Side-chain swaps in an antibody Fv against a DUF7718 protein

The target was a DUF7718 domain-containing protein from Natrialbaceae: MKRSFELSEYAGRPYHLVIRGEPDLTDPDEFAVTVYYNDPERGSSIPVARIDTDHGQSHLDKLFLEDAPKEWMDIDLWDAVDYLIDHHPEYARKHRDLTER

The starting Fv was: VH: QVQLLESGGKLVKPGGSLRLSCAASGFDFSSSKMIWIRQAPGKGLEWISYIKSDGSNKIYADSLMGRFTISRDNAKNSLYLQMNSLRTEDTAVYYCARDEIREDESGIFERYIDHWGQGTLVTVSS VL: DIVMTQSPLSLPVTPGEPASISCRSSQSLDRGDLETWFEWYLQKPGQSPQLLIYLVSRRFSGVPDRFSGSGSGTDFTLKISRVEAEDAGVYYCMQTRYGRYTFGGGTKVEIK

Here is the predicted structure of the unmutated complex.
Amino acid sequence: MKRSFELSEYAGRPYHLVIRGEPDLTDPDEFAVTVYYNDPERGSSIPVARIDTDHGQSHLDKLFLEDAPKEWMDIDLWDAVDYLIDHHPEYARKHRDLTER
Amino acid sequence: QVQLLESGGKLVKPGGSLRLSCAASGFDFSSSKMIWIRQAPGKGLEWISYIKSDGSNKIYADSLMGRFTISRDNAKNSLYLQMNSLRTEDTAVYYCARDEIREDESGIFERYIDHWGQGTLVTVSS
Amino acid sequence: DIVMTQSPLSLPVTPGEPASISCRSSQSLDRGDLETWFEWYLQKPGQSPQLLIYLVSRRFSGVPDRFSGSGSGTDFTLKISRVEAEDAGVYYCMQTRYGRYTFGGGTKVEIK
């Protein structure tokens, strides 16, 4: 099951959050939460950060970094949503600093 | 009909240990998130702990300092709270409650505590 | 941790008159376009708490339409348009960000 939501803008760029979970989003066995923005010049969605249960454990991927190690977490779907909502301005700022220099 | 019944509350001395139980009926316990909440005499409500339906995720209030452990036995429809190193400030009525997350007809996710037990009294006194 | 501050602490009310209870959080409860998980509970004398309002403004099943909730960000309000004797008790606000449940300190509504 999948749902998308809008987050606040950073520096005039709107950010979005997409949630995926199985069998559903109320108490999923497996999930993924991704923060992304749309890049009109590339015509594509650019992921910035993700928390997911791939590889059998919850972990954070800081996708704005090219080779960041996975940060392992003991976290549920809706707590992961809140975590990414809180941290997305920091991730957006760091991503912009790295890509728009 | 959803029912939650706490048991195990009694008088204990400071530094002691106690295990509370919550018996659940009238719903699919193994699919439900559960929480413990306490209320000191004459005081407000204070959340203690949360446990995911399969027991894979547990969260505790910082004020407990690692002294309490939440657990569940889905085969027995039972929720537990193991309390160690008890202090006089742990004196309270302890409630178990069901934490619901639901998707409504418009795709909006709701969360609320819809069912509470009657509570069990823990008294910590020398 | 998010702190929830209620006012007033005590609210004596004449039956048939309105009542208003305020709850303020120490940080915003907004989640972008996601709904705010903010609730009001009533604990009548000698009883366990019962849910009144969820999602800031939605009445739970069986709750009379004299109860209404509103607010956003850090400021939330519960209103009772005409208080009845059965409304006496302690009212608590509550939030659930990060799977952490934080209750307000309570507002005792007394019928004069």
């Amino acid at each position: 099951m999948k749902r998308s939501f809008e987050l606040s803008e950073y520096a005039g760029r709107p950010y979005h959050l997409v949630i995926r979970g199985e069998p559903d989003l109320t108490d999923p066995d497996e999930f993924a939460v991704t923060v992304y923005y749309n890049d009109p010049e590339r015509g594509s969605s650019i992921p910035v950060a993700r928390i997911d249960t791939d590889h059998g454990q919850s972990h954070l991927d800081k996708l704005f970094l090219e080779d960041a190690p996975k940060e392992w977490m003991d976290i549920d779907l809706w707590d992961a949503v809140d975590y990414l909502i809180d941290h997305h301005p920091e991730y957006a700022r760091k991503h912009r600093d790295l890509t728009e220099r | 009909q959803v029912q939650l019944l706490e048991s195990g509350g009694k008088l204990v001395k400071p530094g002691g240990s106690l295990r509370l139980s919550c018996a659940a009926s009238g719903f699919d316990f193994s699919s439900s998130k559960m929480i413990w909440i306490r209320q000191a005499p004459g005081k407000g409500l204070e959340w203690i702990s949360y446990i995911k339906s399969d027991g894979s995720n547990k969260i505790y209030a910082d004020s407990l300092m690692g002294r309490f452990t939440i657990s569940r036995d889905n085969a027995k429809n039972s929720l537990y709270l193991q309390m160690n190193s008890l202090r006089t400030e742990d004196t309270a009525v302890y409630y178990c409650a069901r934490d619901e997350i639901r998707e409504d007809e418009s795709g909006i996710f709701e969360r609320y505590i819809d069912h509470w037990g009657q509570g069990t009294l823990v008294t910590v006194s020398s | 941790d998010i702190v929830m501050t209620q006012s007033p602490l005590s609210l004596p009310v004449t039956p048939g008159e309105p009542a208003s209870i305020s709850c303020r959080s120490s940080q915003s409860l907004d989640r972008g376009d996601l709904e705010t998980w903010f609730e009001w509970y009533l604990q009548k004398p000698g009883q366990s708490p019962q849910l009144l309002i969820y999602l800031v403004s939605r009445r739970f099943s069986g709750v009379p339409d004299r109860f209404s909730g509103s607010g956003s960000g850090t400021d939330f309000t519960l209103k009772i348009s005409r208080v009845e004797a059965e409304d006496a008790g302690v009212y608590y606000c509550m939030q659930t960000r990060y799977g952490r449940y934080t209750f307000g300190g309570g507002t005792k509504v007394e019928i004069k």

Antibody residues carry a VH or VL label and are numbered sequentially along each chain; unlabelled residues belong to the target. All structures and binding changes here were computational predictions, not experimental observations.

The site combined acidic and hydrophobic surfaces. VH faced the loop residues Asp27 and Asp76, while VL met Asp79, Asp82 and Asp86 along a helix. Both chains touched Trp78, and VL also reached Phe5 on a strand. Each design was compared with its parent sequence, the best one up to that point.

The first design made the swap VL Arg97→His in CDR-L3, where the arginine formed salt bridges with Asp82 and Asp86. This was predicted to be neutral and was not kept. Histidine simply rested against Asp82, suggesting that those bridges added little net benefit.

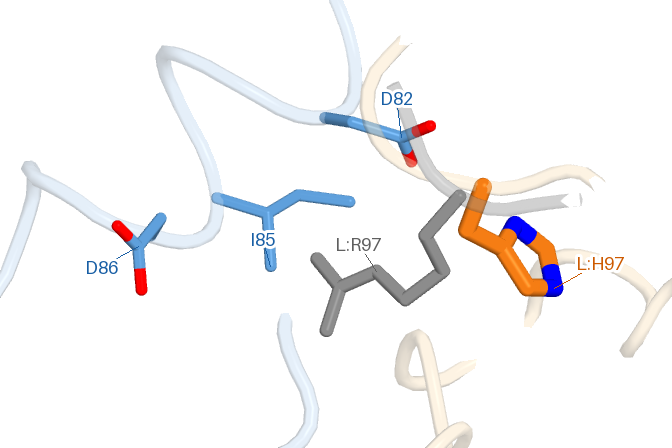
VL Arg97→His, with the old side chain gray, the new one orange, and target Asp82, Ile85 and Asp86 blue. Throughout, dashed lines are the polar contacts of just the one model drawn; a bond that most other predictions lack is treated as absent in the text.

VL Arg31→Val replaced the CDR-L1 arginine that also paired with Asp82. Predicted affinity fell sharply. Valine touched Ile85, but the bridge was gone and other charge pairs rearranged around Arg3, Asp27 and Asp76. A hydrophobic contact apparently could not substitute for this charge.

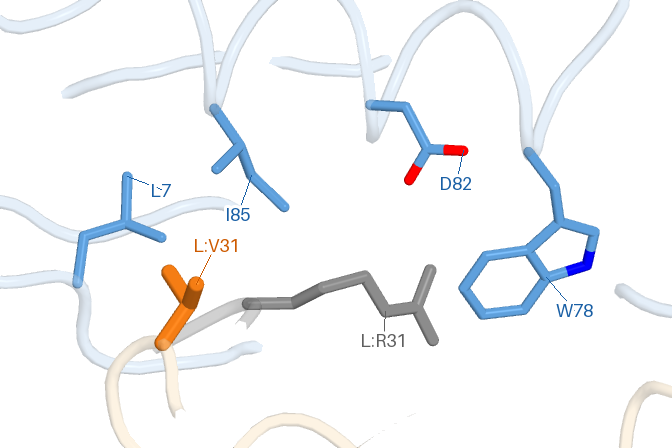
VL Arg31→Val beside target Trp78, Asp82 and Ile85.

Next, VL Asp33→Tyr came with VL Tyr98→Trp. The aspartate shared a backbone hydrogen bond with Glu6 despite their like charges, and the original tyrosine lay against Asp82, Tyr83 and Asp86. Predicted affinity hardly moved, so the parent sequence stayed. VL Tyr33 lost both the repulsion and the backbone bond, while VL Trp98 kept hydrogen bonds to Asp82 and Asp86 but left Tyr83. Gains and losses may have cancelled.

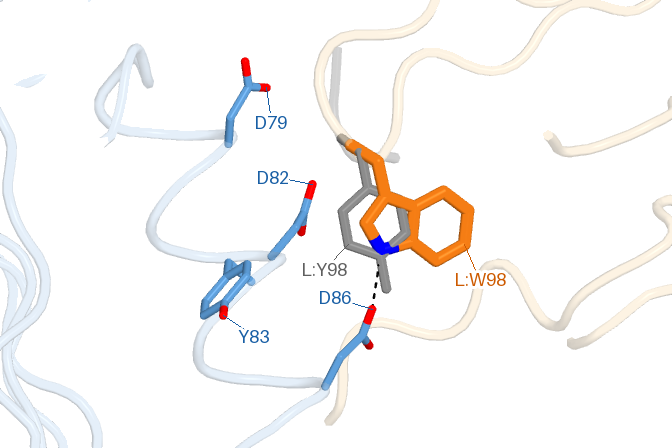
VL Tyr98→Trp with target Asp82, Tyr83 and Asp86.

VL Gly32→Pro and VL Tyr98→Asn changed a glycine that only grazed Glu6 and that same helix-facing tyrosine. The pair was computed to be favorable and became the parent sequence. Proline nestled against Phe5, Leu7 and Ile85, while asparagine kept the bonds to Asp82 and Asp86 and added one to the Tyr83 backbone. VH Lys52 gained a bridge to Asp76, and VL Asp33 left Glu6. Hydrophobic burial and the added polar contacts may both have helped, but neither swap was tested alone.

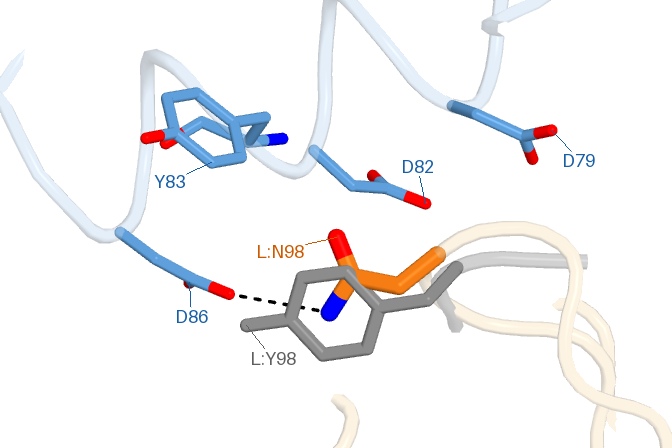
VL Tyr98→Asn with target Asp82, Tyr83 and Asp86.

VH Gly107→Trp and VL Gly99→Arg replaced glycines whose backbones hydrogen-bonded to Arg3 and Asp79, respectively. Together they were expected to reduce affinity greatly. Tryptophan preserved the Arg3 bond, whereas arginine lay against Ile75 and Asp79 without the backbone bond. Bridges from VH Lys33 to Asp27 and VH Lys52 to Asp76 also disappeared, so added bulk at either position may have shifted the interface.

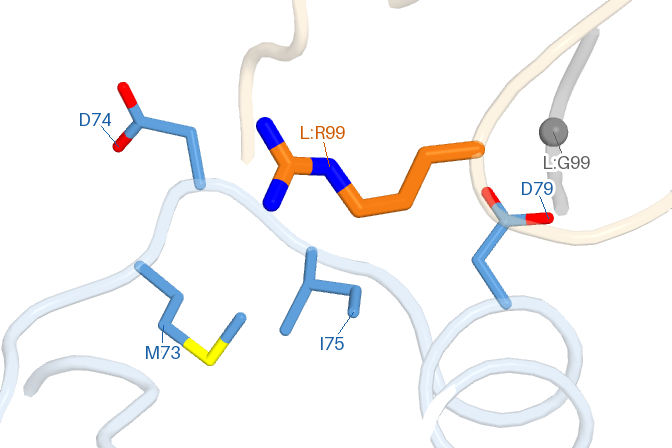
VL Gly99→Arg near target Ile75 and Asp79.

In CDR-H2, VH Asn57→Val replaced a residue that hydrogen-bonded to Asp74 and touched Ile75 and Asp76. The swap was predicted to boost binding and joined the parent sequence. Valine contacted only Ile75, and elsewhere VH Arg111 gained a bridge to Asp79. A compact nonpolar group probably suited that isoleucine better than an amide did.

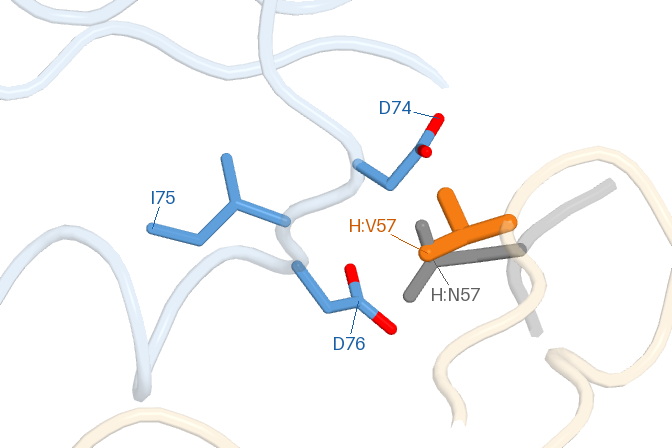
VH Asn57→Val beside target Asp74, Ile75 and Asp76.

Another design combined VH Ile101→Leu, at a contact with Thr26 and Trp78, and VL Asp33→Asn, at a contact with Phe5. It was predicted to be neutral and was set aside. Leucine kept both partners, as might be expected of a similar hydrophobe. Asparagine stayed on Phe5 and added a bond to the Glu6 backbone, without evident benefit.

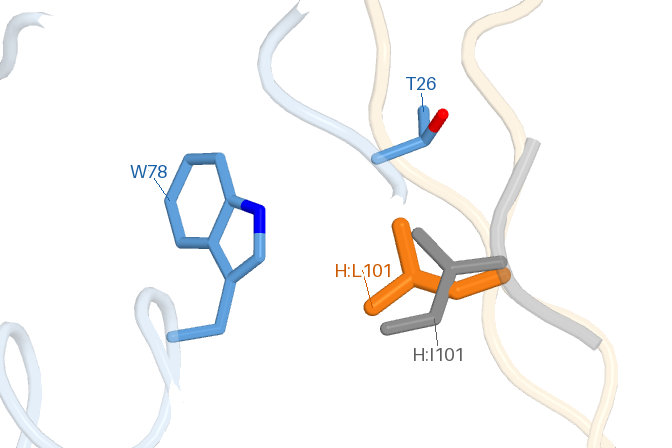
VH Ile101→Leu with target Thr26 and Trp78.

VH Ser53→Glu and VL Pro32→Ile altered a serine hydrogen-bonded to Asp27 and the proline lying against Phe5, Leu7 and Ile85. This design was computed to be strongly unfavorable, and it could not be placed reliably on the target. Glutamate may have repelled Asp27, or losing proline may have reshaped CDR-L1; the effects could not be separated.

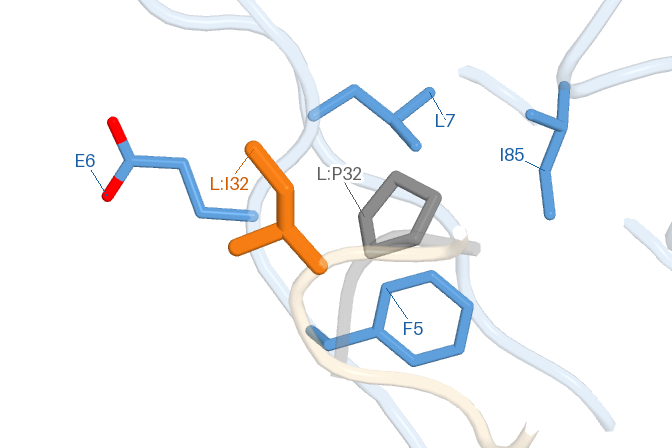
VL Pro32→Ile, overlaid on the parent's pose, with target Phe5, Leu7 and Ile85.

VH Phe109→Thr and VL Leu34→Arg changed two residues touching Trp78. The phenylalanine also met Arg3, Leu25 and Thr26, and the leucine met Phe5. Predicted affinity fell steeply, leaving no trustworthy binding geometry. Putting polar groups on this largely hydrophobic patch was a likely cause, though either swap could have dominated.

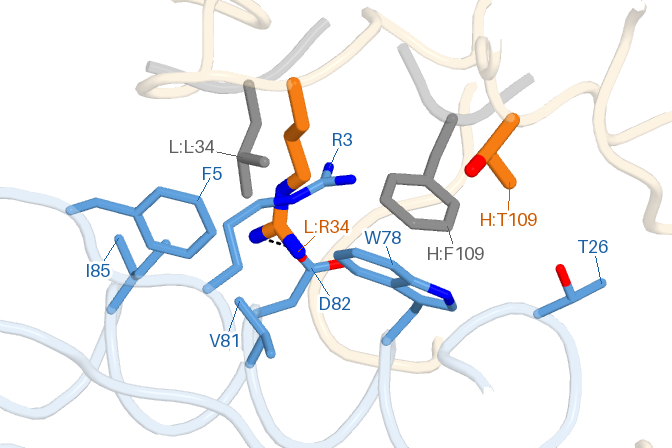
VL Leu34→Arg and VH Phe109→Thr around target Arg3, Phe5, Thr26 and Trp78.

VL Gly99→Thr revisited the glycine whose backbone bonded to Asp79. It was predicted to be deleterious. Threonine kept that bond and added another, but VH Arg111 lost its bridge to Asp79 and VL Asn98 lost its hold on Asp82. As with arginine, a side chain here seemed to disturb surrounding contacts.

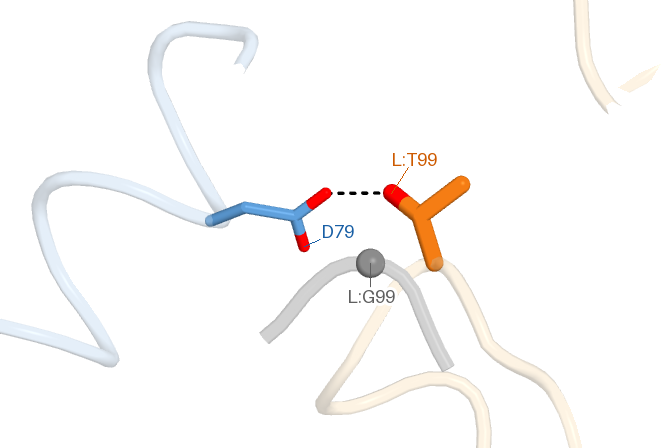
VL Gly99→Thr next to target Asp79.

VH Ile59→Thr changed a residue that only brushed Asp74, Ile75 and Asp79. Predicted affinity stayed about level, and the swap was not retained. Threonine skimmed Asp74, while Arg3 traded its bridge with VH Glu103 for a bond to the VL Asp33 backbone. The position was probably too peripheral to matter much.

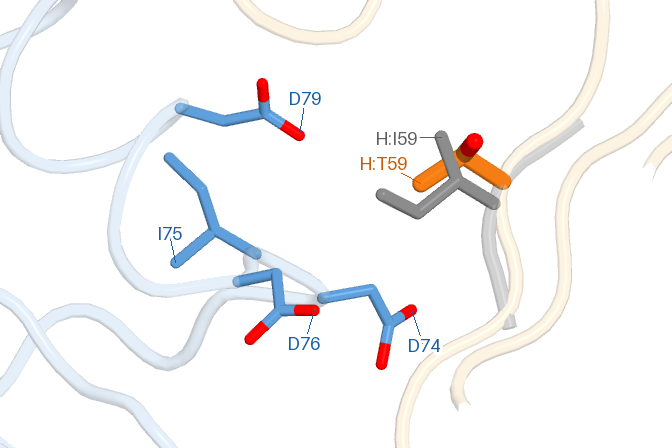
VH Ile59→Thr near target Asp74, Ile75 and Asp79.

VL Asp33→Arg reversed the charge of a residue resting on Phe5. The reversal was predicted to be neutral, leaving the parent sequence unchanged. Arginine made the same contact, suggesting that charge mattered little here.

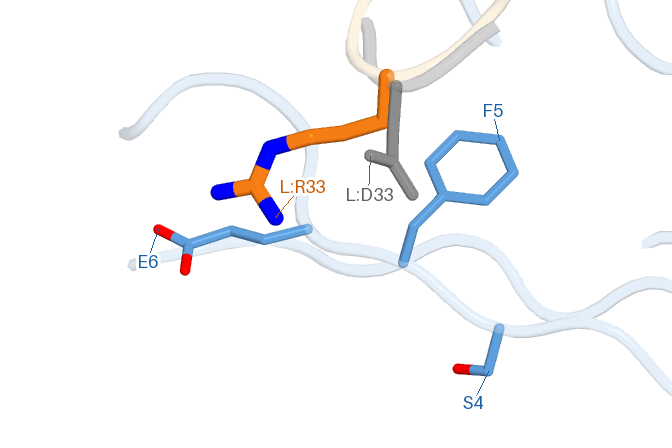
VL Asp33→Arg beside target Ser4, Phe5 and Glu6.

VH Lys52→Thr replaced the lysine that bridged Asp27 and Asp76 and hydrogen-bonded to the Pro28 backbone. This single swap was predicted to diminish binding severely, and no dependable pose emerged. Short, uncharged threonine presumably could not link the two acidic loops.

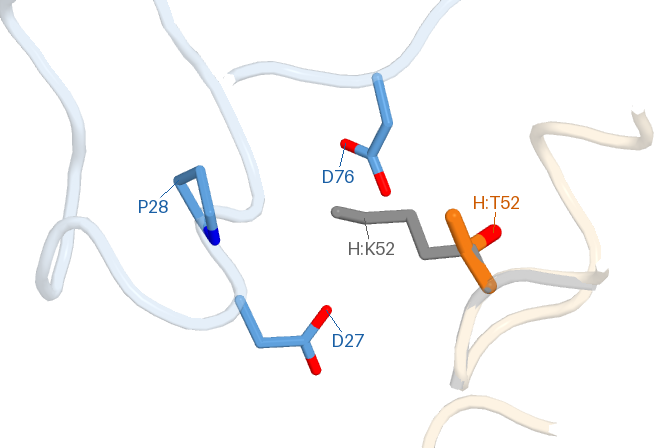
VH Lys52→Thr, overlaid on the parent's pose, with target Asp27, Pro28 and Asp76.

VH Ile59→Val, at the rim near Asp74, was paired with VL Leu34→Thr, at the contact with Phe5 and Trp78. The combination was expected to reduce affinity. Valine remained marginal, threonine made no stable contact, and the bridge from VH Lys52 to Asp76 was among several other losses. Since VH Ile59 had tolerated threonine, losing the leucine was the likelier cause, though it was not isolated.

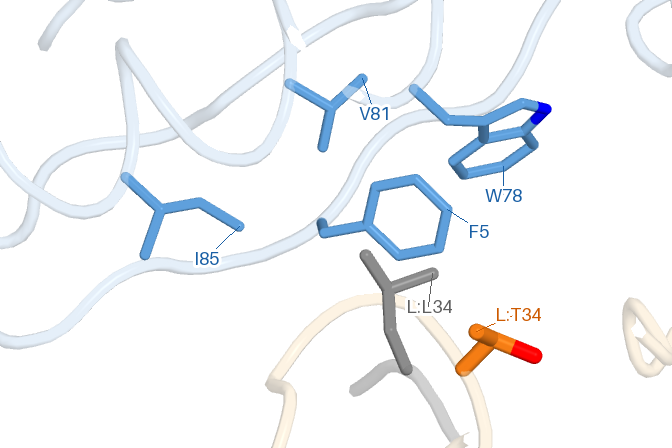
VL Leu34→Thr with target Phe5, Trp78, Val81 and Ile85.

VH Val57→Met lengthened the side chain resting on Ile75. It was computed to be unfavorable. Methionine reached Asp74 as well as Ile75, but VH Lys52 no longer lay snugly against Asp76. The longer, more flexible chain may have fitted this spot less well.

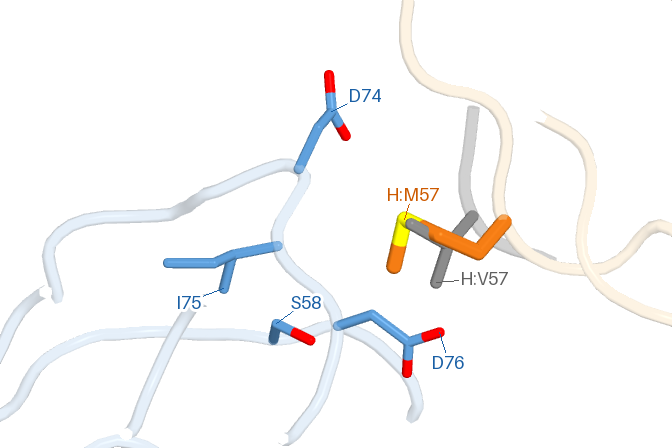
VH Val57→Met beside target Asp74, Ile75 and Asp76.

The best design overall carried VL Gly32→Pro, VL Tyr98→Asn and VH Asn57→Val, and its predicted affinity rose far above that of the starting Fv, with a confidently modelled interface.

Its sequence was: VH: QVQLLESGGKLVKPGGSLRLSCAASGFDFSSSKMIWIRQAPGKGLEWISYIKSDGSVKIYADSLMGRFTISRDNAKNSLYLQMNSLRTEDTAVYYCARDEIREDESGIFERYIDHWGQGTLVTVSS VL: DIVMTQSPLSLPVTPGEPASISCRSSQSLDRPDLETWFEWYLQKPGQSPQLLIYLVSRRFSGVPDRFSGSGSGTDFTLKISRVEAEDAGVYYCMQTRNGRYTFGGGTKVEIK

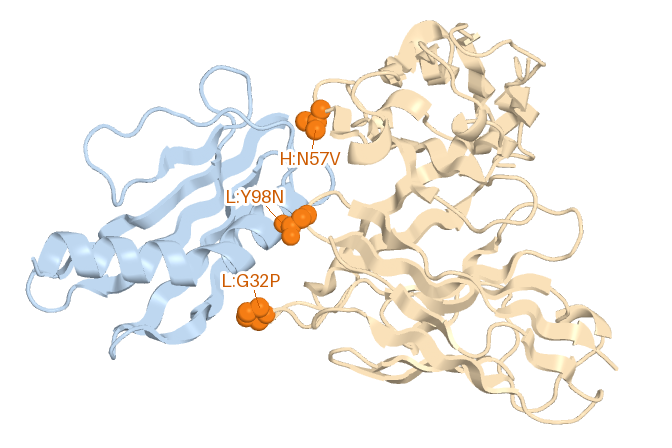
The whole final complex, with the target pale blue, the Fv pale orange and side chains that differ from the start as orange spheres.

The predictions favored positive charge at particular places: lysine at VH 52 between Asp27 and Asp76, and arginine at VL 31 against Asp82. They favored compact valine at VH 57 on Ile75, and glycine at VL 99 beside Asp79. On the evidence of paired swaps, they also preferred hydrophobic VH Phe109 and VL Leu34 around Trp78, VL Pro32 against Phe5, Leu7 and Ile85, and VL Asn98 hydrogen-bonding to the helix. VL 33, VL 97, VH 59 and VH 101 tolerated the swaps tried. The predictions argued against removing either key charge or adding bulk at VL 99 or VH 57 and, less certainly, against polar replacements on the Trp78 patch or an acidic side chain at VH 53.